# Antibody recognition of a Deferribacter anti-sigma factor antagonist

An arginine sits at the middle of this site on the anti-sigma factor antagonist from Deferribacter, between a hydrophobic helical surface and a cluster of glutamates. The binder is an antibody Fv, numbered sequentially along each chain. All structures and effects on binding are computational judgments of modelled interfaces, not measurements.

Target: MDILRKEENGIITFKVNSLRIDASVVGELKDVVVKDIVEGAKIILDLNNVEYMDSTSLSVLVFFYKEAKQKGAIFKIVTNNDKVLSIFITTGLIRALEIVKDYDEAVKEILEGS

Starting design: VH: QVQLVQSGAEVKKPGESVKVSCKASGYTIDISLMHWVRQAPGQGLEWMGWIIAAFDFEQYNEKFKGRVTITADKSTSTAYMELSSLRSEDTAVYYCARDDDDTEYWGQGTTVTVSS VL: DIQMTQSPSSLSASVGDRVTITCKASQNIYNYLAWYQQKPGKAPKLLISSASTLQSGVPSRFSGSGSGTDFTLTISSLQPEDFATYFCQQERKSTATFGQGTKVEIK

In silico complex, binder last:
Amino acid sequence: MDILRKEENGIITFKVNSLRIDASVVGELKDVVVKDIVEGAKIILDLNNVEYMDSTSLSVLVFFYKEAKQKGAIFKIVTNNDKVLSIFITTGLIRALEIVKDYDEAVKEILEGS
Amino acid sequence: QVQLVQSGAEVKKPGESVKVSCKASGYTIDISLMHWVRQAPGQGLEWMGWIIAAFDFEQYNEKFKGRVTITADKSTSTAYMELSSLRSEDTAVYYCARDDDDTEYWGQGTTVTVSS
Amino acid sequence: DIQMTQSPSSLSASVGDRVTITCKASQNIYNYLAWYQQKPGKAPKLLISSASTLQSGVPSRFSGSGSGTDFTLTISSLQPEDFATYFCQQERKSTATFGQGTKVEIK
């Protein structure tokens, strides 16, 4: 799985450059991202290139959100991909997770404290 | 077709707890996301929380933090909302609602009266 | 948390009037905005989803518009059955999801 990590303005962004995230590969994503979920962290998971996620990979997103909330960190997901957005809508995760369509908007929301 | 059937009206005293059930029925039903909303007499709608049973994932309105617990039993297609440490201002009609893309289903409402 | 502010809180109107209700979100919610109608003693009824998508069986005199933070529900020609309370709901995030409501009364 190709995961790019960058840190800018105190925000850590993980960009997933794979079309699919499923049970066979999601463990790598979990291990990489969870290390940065510490108190006061500001994290963006960029899924714009992702077109499919199975139930196991969706459960890892829930884990990231719960971990971040427990530690007072911010965790946002960025995607404008209609296939993944449809999965989030169908499962109800669109309402549960902080999903933002535009990366620059996600950055703005984090920097403004929302 | 989906139907949401809630448990009957309850009369409680301050300091007690209430647990309202919401049973989903219909050939397409699987409790994937369930909202709980209340409405005090003459007041607006107040969102209490939701559960996504498939992920054991719930969130609550911060107003109710520590007093509300939302659970689901997938084997019976039933969601539950428990509100503890009841106060007179908790007197309201409590609704469950299922969020679907094309259609939203609401339970009939459960009246909870908290009186001394 | 996203706060939803409706205006007006109430209005008086006559049958045949054009009624406009506005809803303002404290943050960008794209088009993730629903409008509900509620009559006394009844559960809310979904009228409009995704800011402008009219639900099946809802009369065409109802319309919704807006995106981002500013949204409008319009009733083009008020009918006797439209006297009710109207709520907006943001569907982007979970907390503070309803506006305070707008009661539409007979003038």

Each mutant is made from, and compared with, the working design, which is initially this Fv.

## Heavy-chain His35Tyr and Ile52Val, light-chain Lys93Thr

Heavy-chain His35 hydrogen-bonds to the central arginine, target Arg95, and heavy-chain Ile52 rests on target Gly92 and Leu93. Light-chain Lys93 forms salt bridges with target Glu98 and Glu109. Replacing them together is predicted to be damaging. The mutant cannot be placed reliably on the target, so the cause remains unresolved.

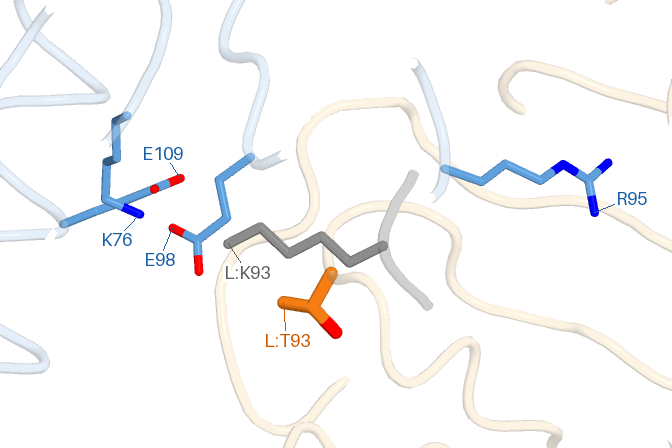
Light-chain Lys93Thr with target Lys76, Arg95, Glu98 and Glu109; close-ups show the old side chain gray, the new one orange and the target blue. These views use one predicted model apiece and draw its polar contacts as dashes; the text counts only contacts that most of the models share.

## Heavy-chain Ser32Ala

Heavy-chain Ser32 only grazes target Thr91. Alanine is predicted to be tolerated, without gain, and is not kept. It makes no steady contact, suggesting that the hydroxyl contributes little.

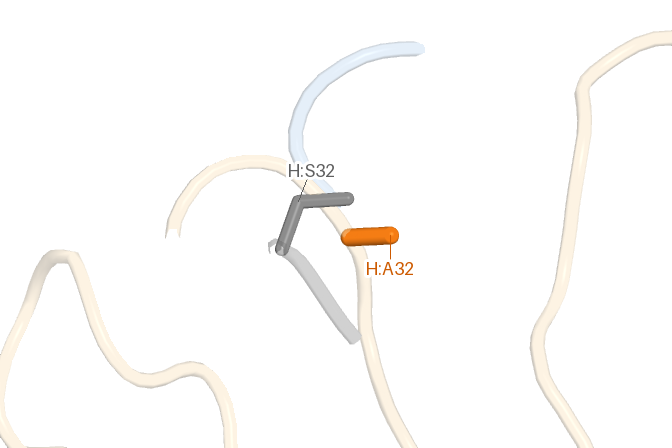
Heavy-chain Ser32Ala, with no target residue near enough to draw.

## Heavy-chain Leu33Asn and Phe55Glu, light-chain Tyr30Ile

Heavy-chain Leu33 touches target Gly92, while heavy-chain Phe55 covers target Leu58, Ser59, Val62 and Leu93. Light-chain Tyr30 hydrogen-bonds to target Glu105 and the Lys101 backbone. The combination is predicted to be severely damaging. No dependable binding mode emerges. Burying a carboxylate among hydrophobic side chains is probably costly, though the other substitutions may contribute.

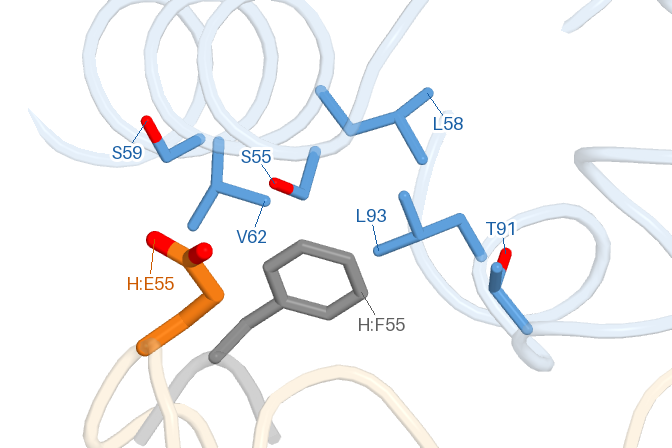
Heavy-chain Phe55Glu with target Leu58, Ser59, Val62 and Leu93.

## Heavy-chain Phe55Leu and Asp56Ser, light-chain Tyr32His

Beside heavy-chain Phe55, Asp56 makes a backbone hydrogen bond with target Lys66; light-chain Tyr32 lies against target Ile94 and Lys101. The predicted effect is damaging. Leu55 retains target Leu58 and Leu93 but loses Ser59 and Val62, while the new serine and histidine hardly engage. Reduced surface coverage is a plausible cause.

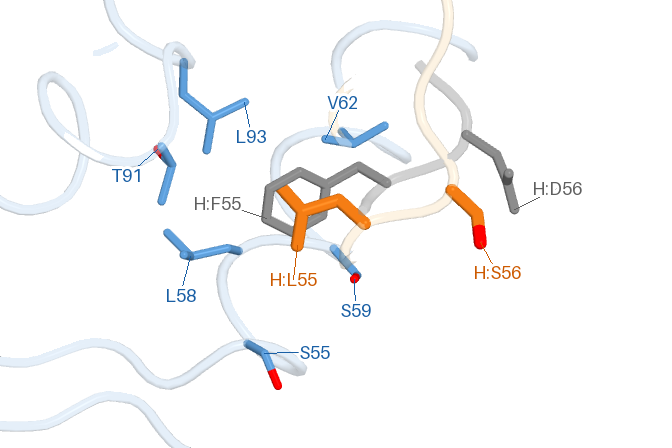
Heavy-chain Phe55Leu and Asp56Ser with target Leu58, Ser59, Val62 and Leu93.

## Heavy-chain Trp50Ser and light-chain Arg92Val

Heavy-chain Trp50 presses against target Ala96, and light-chain Arg92 pairs with target Glu105 and Glu109. This mutant is predicted to be severely damaging. Its placement is uncertain, and the loss of either the large ring or the positive charge could be responsible.

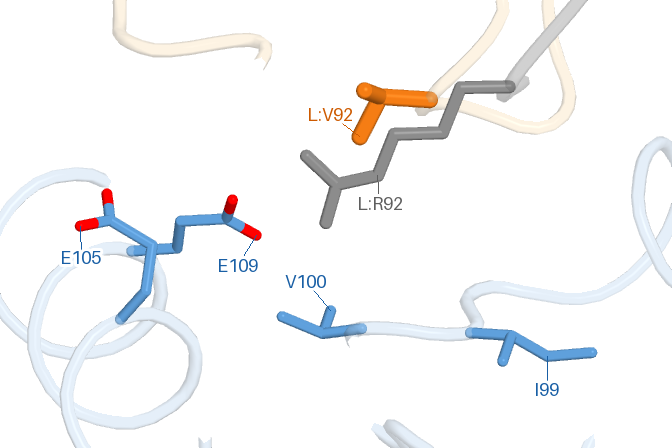
Light-chain Arg92Val with target Glu105 and Glu109.

## Heavy-chain Asp101Glu

Heavy-chain Asp101 brushes target Ile89 and Thr90. Lengthening it is predicted to be neutral, and the working design stands. Glutamate merely skims Thr90, apparently finding no partner for its charge.

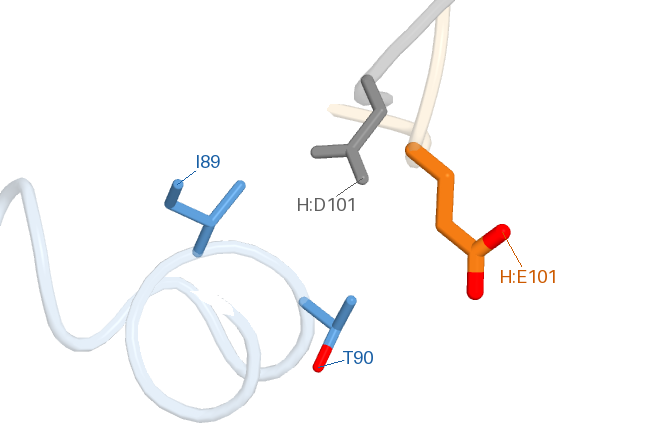
Heavy-chain Asp101Glu with target Ile89 and Thr90.

## Light-chain Tyr30Lys

Light-chain Tyr30, in CDR-L1, lies along target Lys101 and Glu105. Lysine is predicted to be advantageous, and this mutant becomes the working design. Lys30 forms a salt bridge with target Glu109, and light-chain Ser94 gains a hydrogen bond to target Tyr65, although heavy-chain His35 leaves target Arg95. A cation probably complements the glutamate cluster better than a neutral ring.

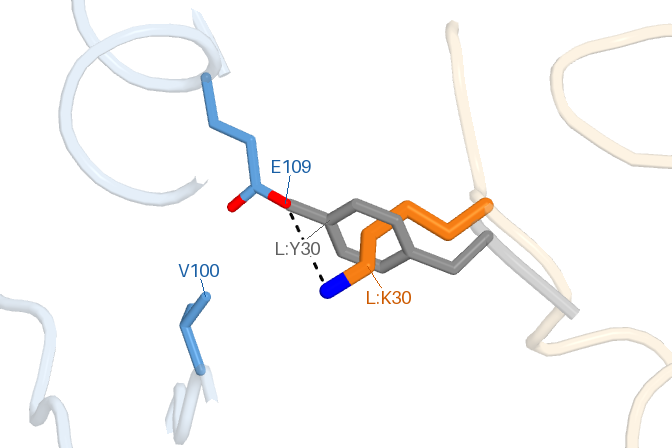
Light-chain Tyr30Lys with target Val100 and Glu109, the old binder overlaid on the new pose.

## Light-chain Lys30Arg and Glu91His

Light-chain Lys30 pairs with target Glu109, while light-chain Glu91 now scarcely reaches target Arg95. Together the substitutions are predicted to be advantageous, and both are carried forward. Arg30 bridges target Glu98 and Glu109 and hydrogen-bonds to the Ile99 backbone, despite the nearby positive charge of target Lys76. His91 settles against target Arg95. Either the broader guanidinium group or the new ring contact could explain the gain.

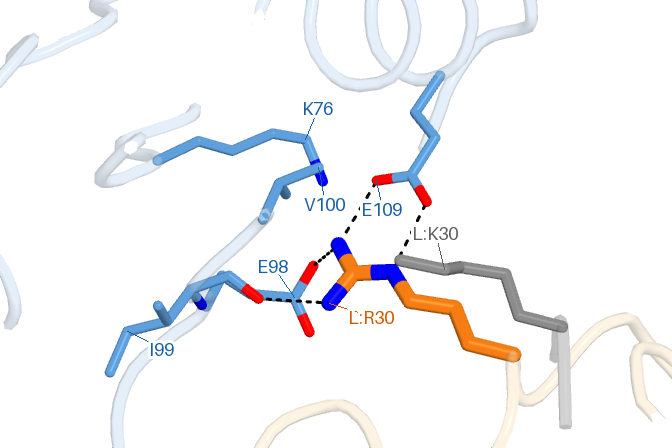
Light-chain Lys30Arg with target Lys76, Glu98, Ile99 and Glu109.

## Light-chain Arg30His and Tyr32Phe

Light-chain Arg30 spans target Glu98 and Glu109, and light-chain Tyr32 has only a glancing contact with target Ile99. The pair is predicted to be damaging. His30 touches target Glu105 and hydrogen-bonds to Glu109, and Phe32 meets target Ile94. These contacts probably fail to repay the lost salt bridges, since histidine is mostly uncharged.

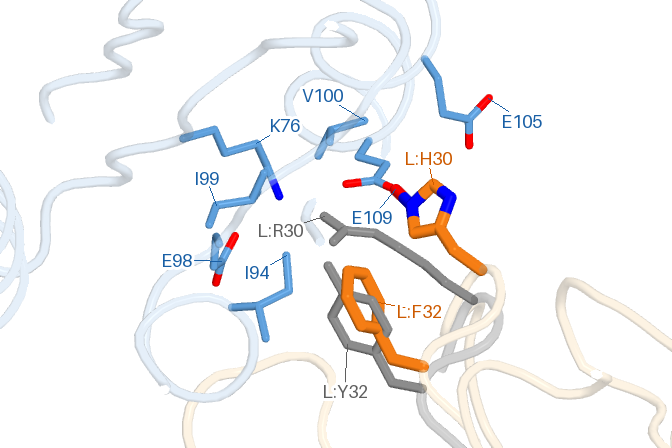
Light-chain Arg30His and Tyr32Phe with target Ile94, Glu98, Glu105 and Glu109.

## Light-chain His91Phe and Ser94Asn

In CDR-L3, light-chain His91 leans on target Arg95, while light-chain Ser94 hydrogen-bonds to target Tyr65 and touches Ala96. Changing both is predicted to be damaging. The new side chains keep the same partners, so the contacts do not explain the decline.

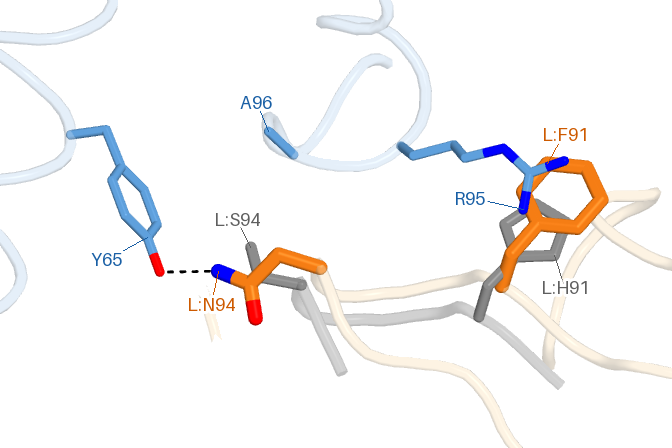
Light-chain His91Phe and Ser94Asn with target Tyr65, Arg95 and Ala96.

## Heavy-chain Phe57Tyr and light-chain Lys93Ile

Heavy-chain Phe57 nestles among target Val62, Tyr65, Lys66, Leu93, Ala96 and Leu97. Light-chain Lys93 now makes a backbone hydrogen bond with target Glu98. The predicted result is severely damaging. Tyr57 keeps only target Val62 and Lys66, and the new isoleucine loses the hydrogen bond. The largely nonpolar pocket may not accommodate a hydroxyl, although that substitution is not tested alone.

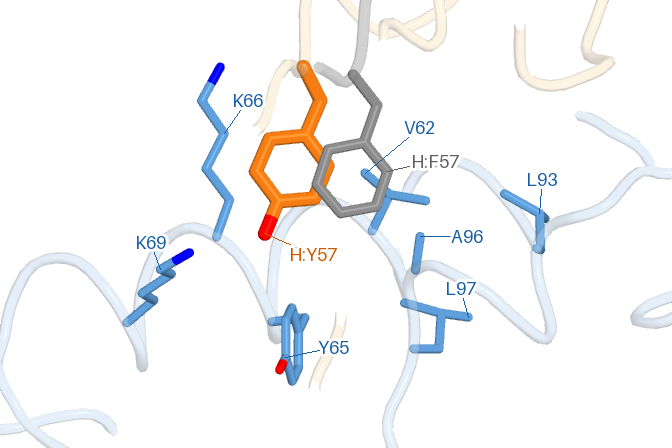
Heavy-chain Phe57Tyr with target Val62, Tyr65, Lys66, Leu93, Ala96 and Leu97.

## Heavy-chain Asp56Gly and light-chain Arg30Ala

Heavy-chain Asp56 holds target Lys66 through a backbone hydrogen bond, and light-chain Arg30 engages target Glu98 and Glu109. Truncating both is predicted to be severely damaging. Gly56 preserves its bond, but Ala30 cannot form salt bridges, and light-chain Arg92 also releases target Glu98. Lost charge pairing is the likelier cause, though glycine may loosen its loop.

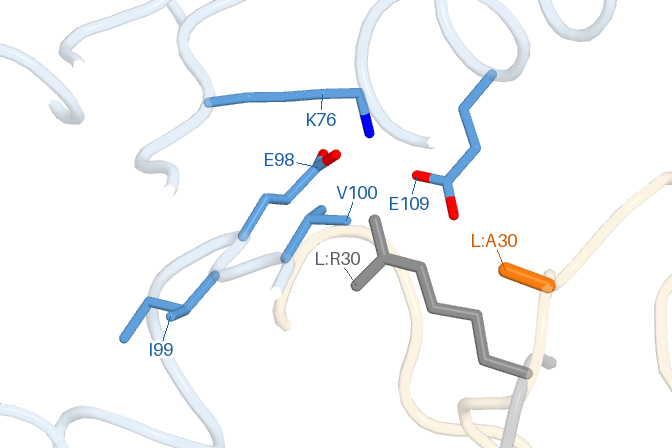
Light-chain Arg30Ala with target Lys76, Glu98, Ile99 and Glu109.

## Heavy-chain Ile52Met and Asp101Thr, light-chain Lys93Phe

Heavy-chain Ile52 contacts target Leu93, heavy-chain Asp101 skirts target Ile89 and Thr90, and light-chain Lys93 bonds to target Glu98. This set is predicted to be tolerated but offers no advance and is not adopted. Met52 covers target Gly92 and Leu93, Thr101 meets target Ile89, and Phe93 lies against target Glu98. Losses elsewhere, including the hydrogen bond from heavy-chain Gln59 to target Tyr65, may offset the added packing.

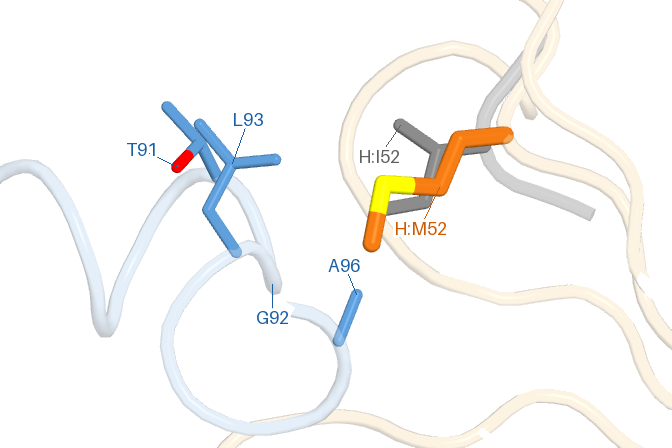
Heavy-chain Ile52Met with target Gly92 and Leu93.

## Light-chain Arg92Tyr

Light-chain Arg92 forms salt bridges with target Glu98 and Glu109, close to Lys76. On its own, tyrosine is predicted to be damaging. It hardly reaches Glu109, and light-chain Arg30 and Lys93 lose their bonds to target Glu98. The arginine thus appears to supply charge and to help position its neighbours.

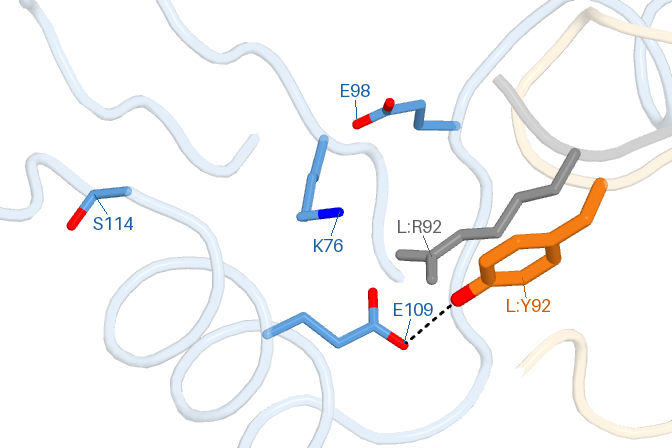
Light-chain Arg92Tyr with target Lys76, Glu98 and Glu109.

## Light-chain Lys93Arg

Light-chain Lys93 is tied to target Glu98 by its backbone hydrogen bond. Arginine is predicted to be tolerated, leaving the working design unchanged. It hydrogen-bonds to the backbone of target Ser114 but approaches the like charge of target Lys76, perhaps an even trade.

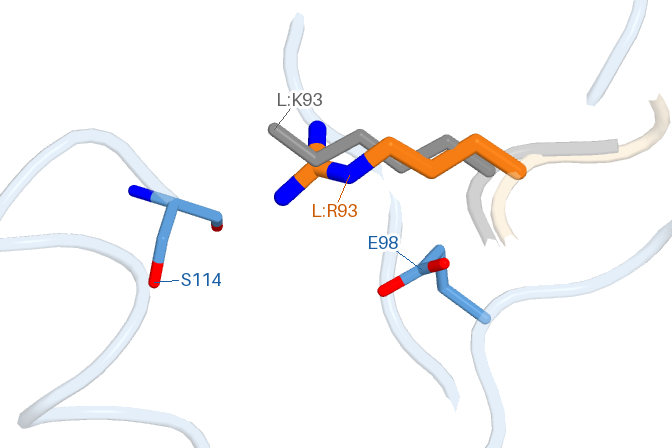
Light-chain Lys93Arg with target Glu98 and Ser114.

## Heavy-chain Ile31Tyr and Ile52Leu, light-chain Arg30Lys

Heavy-chain Ile31 has no steady partner, heavy-chain Ile52 touches target Leu93, and light-chain Arg30 binds target Glu98 and Glu109 near Lys76. The combination is predicted to be strongly advantageous and becomes the working design.

Tyr31 lies against target Thr91 and makes a backbone-to-backbone hydrogen bond with Gly92, while Leu52 covers target Gly92 and Leu93. Lys30 pairs with target Glu105 and Glu109, clear of Lys76. Target Arg95 gains a salt bridge from heavy-chain Asp102 and a hydrogen bond from light-chain His91. A closer fit around target Gly92 may drive the gain, but no substitution can be credited alone.

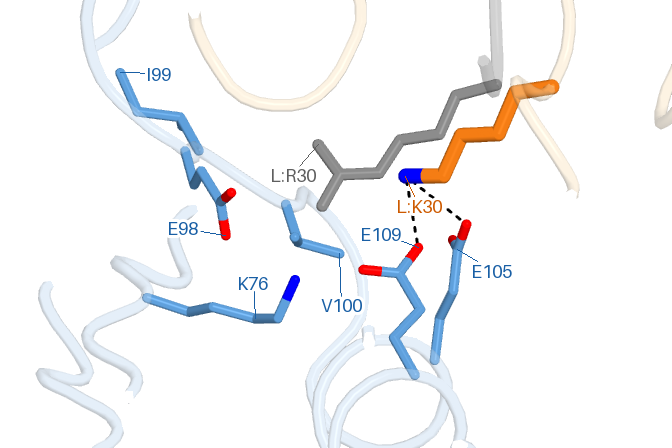
Light-chain Arg30Lys with target Lys76, Glu98, Glu105 and Glu109.

## Heavy-chain Leu52Val and Gln59Leu

Heavy-chain Leu52 covers target Gly92 and Leu93, and heavy-chain Gln59 now hydrogen-bonds to target Lys69. These substitutions are predicted to be severely damaging. Val52 only skims the surface, Leu59 finds no steady partner, and heavy-chain Asp102 loses target Arg95. Valine is probably too short, and leucine cannot replace the amide's hydrogen bond.

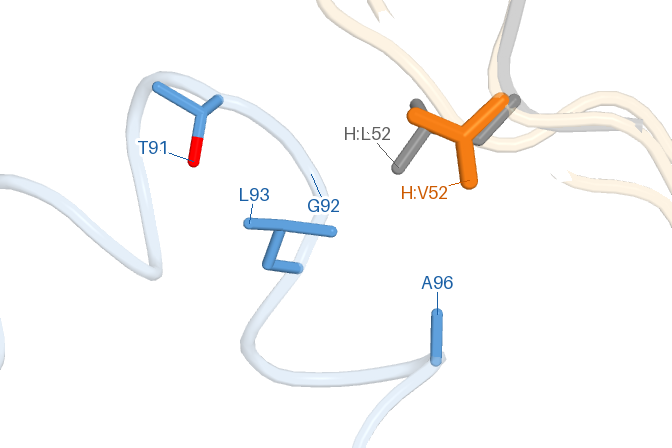
Heavy-chain Leu52Val with target Thr91, Gly92, Leu93 and Ala96.

## The resulting design

The best design carries heavy-chain Ile31Tyr and Ile52Leu with light-chain Tyr30Lys and Glu91His. Its interface is confidently modelled, and its predicted binding is far better than that of the starting Fv.

Final design: VH: QVQLVQSGAEVKKPGESVKVSCKASGYTIDYSLMHWVRQAPGQGLEWMGWILAAFDFEQYNEKFKGRVTITADKSTSTAYMELSSLRSEDTAVYYCARDDDDTEYWGQGTTVTVSS VL: DIQMTQSPSSLSASVGDRVTITCKASQNIKNYLAWYQQKPGKAPKLLISSASTLQSGVPSRFSGSGSGTDFTLTISSLQPEDFATYFCQQHRKSTATFGQGTKVEIK

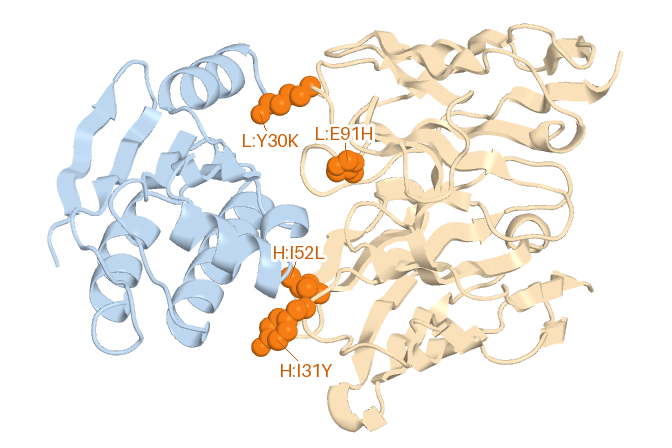
The final complex, with the target pale blue, the binder pale orange and side chains that differ from the start as orange spheres.

## What this target wants

On the hydrophobic surface, the predictions favor phenylalanines at heavy-chain 55 and 57, covering target Leu58, Val62, Leu93 and Leu97, with Trp50 against target Ala96. Around target Thr91 and Gly92, they favor heavy-chain Tyr31 together with leucine at 52, where isoleucine and methionine also appear workable. Heavy-chain Gln59 and light-chain Ser94 provide hydrogen bonds at the rim.

Target Arg95 is best met in these models by the carboxylates of heavy-chain Asp99 and Asp102 and the ring of light-chain His91. The glutamate cluster calls for long cations: lysine or arginine at light-chain 30 and arginine at 92, the positions where single substitutions give the clearest evidence. Heavy-chain 32 and 101 and light-chain 93 allow some variation.

The predictions disfavor removing either cation. With less certainty, since the substitutions come in groups, they also disfavor shrinking heavy-chain 50 or 55, valine at 52, a nonpolar side chain at 59, and charge or a hydroxyl in place of the bare rings at 55 and 57.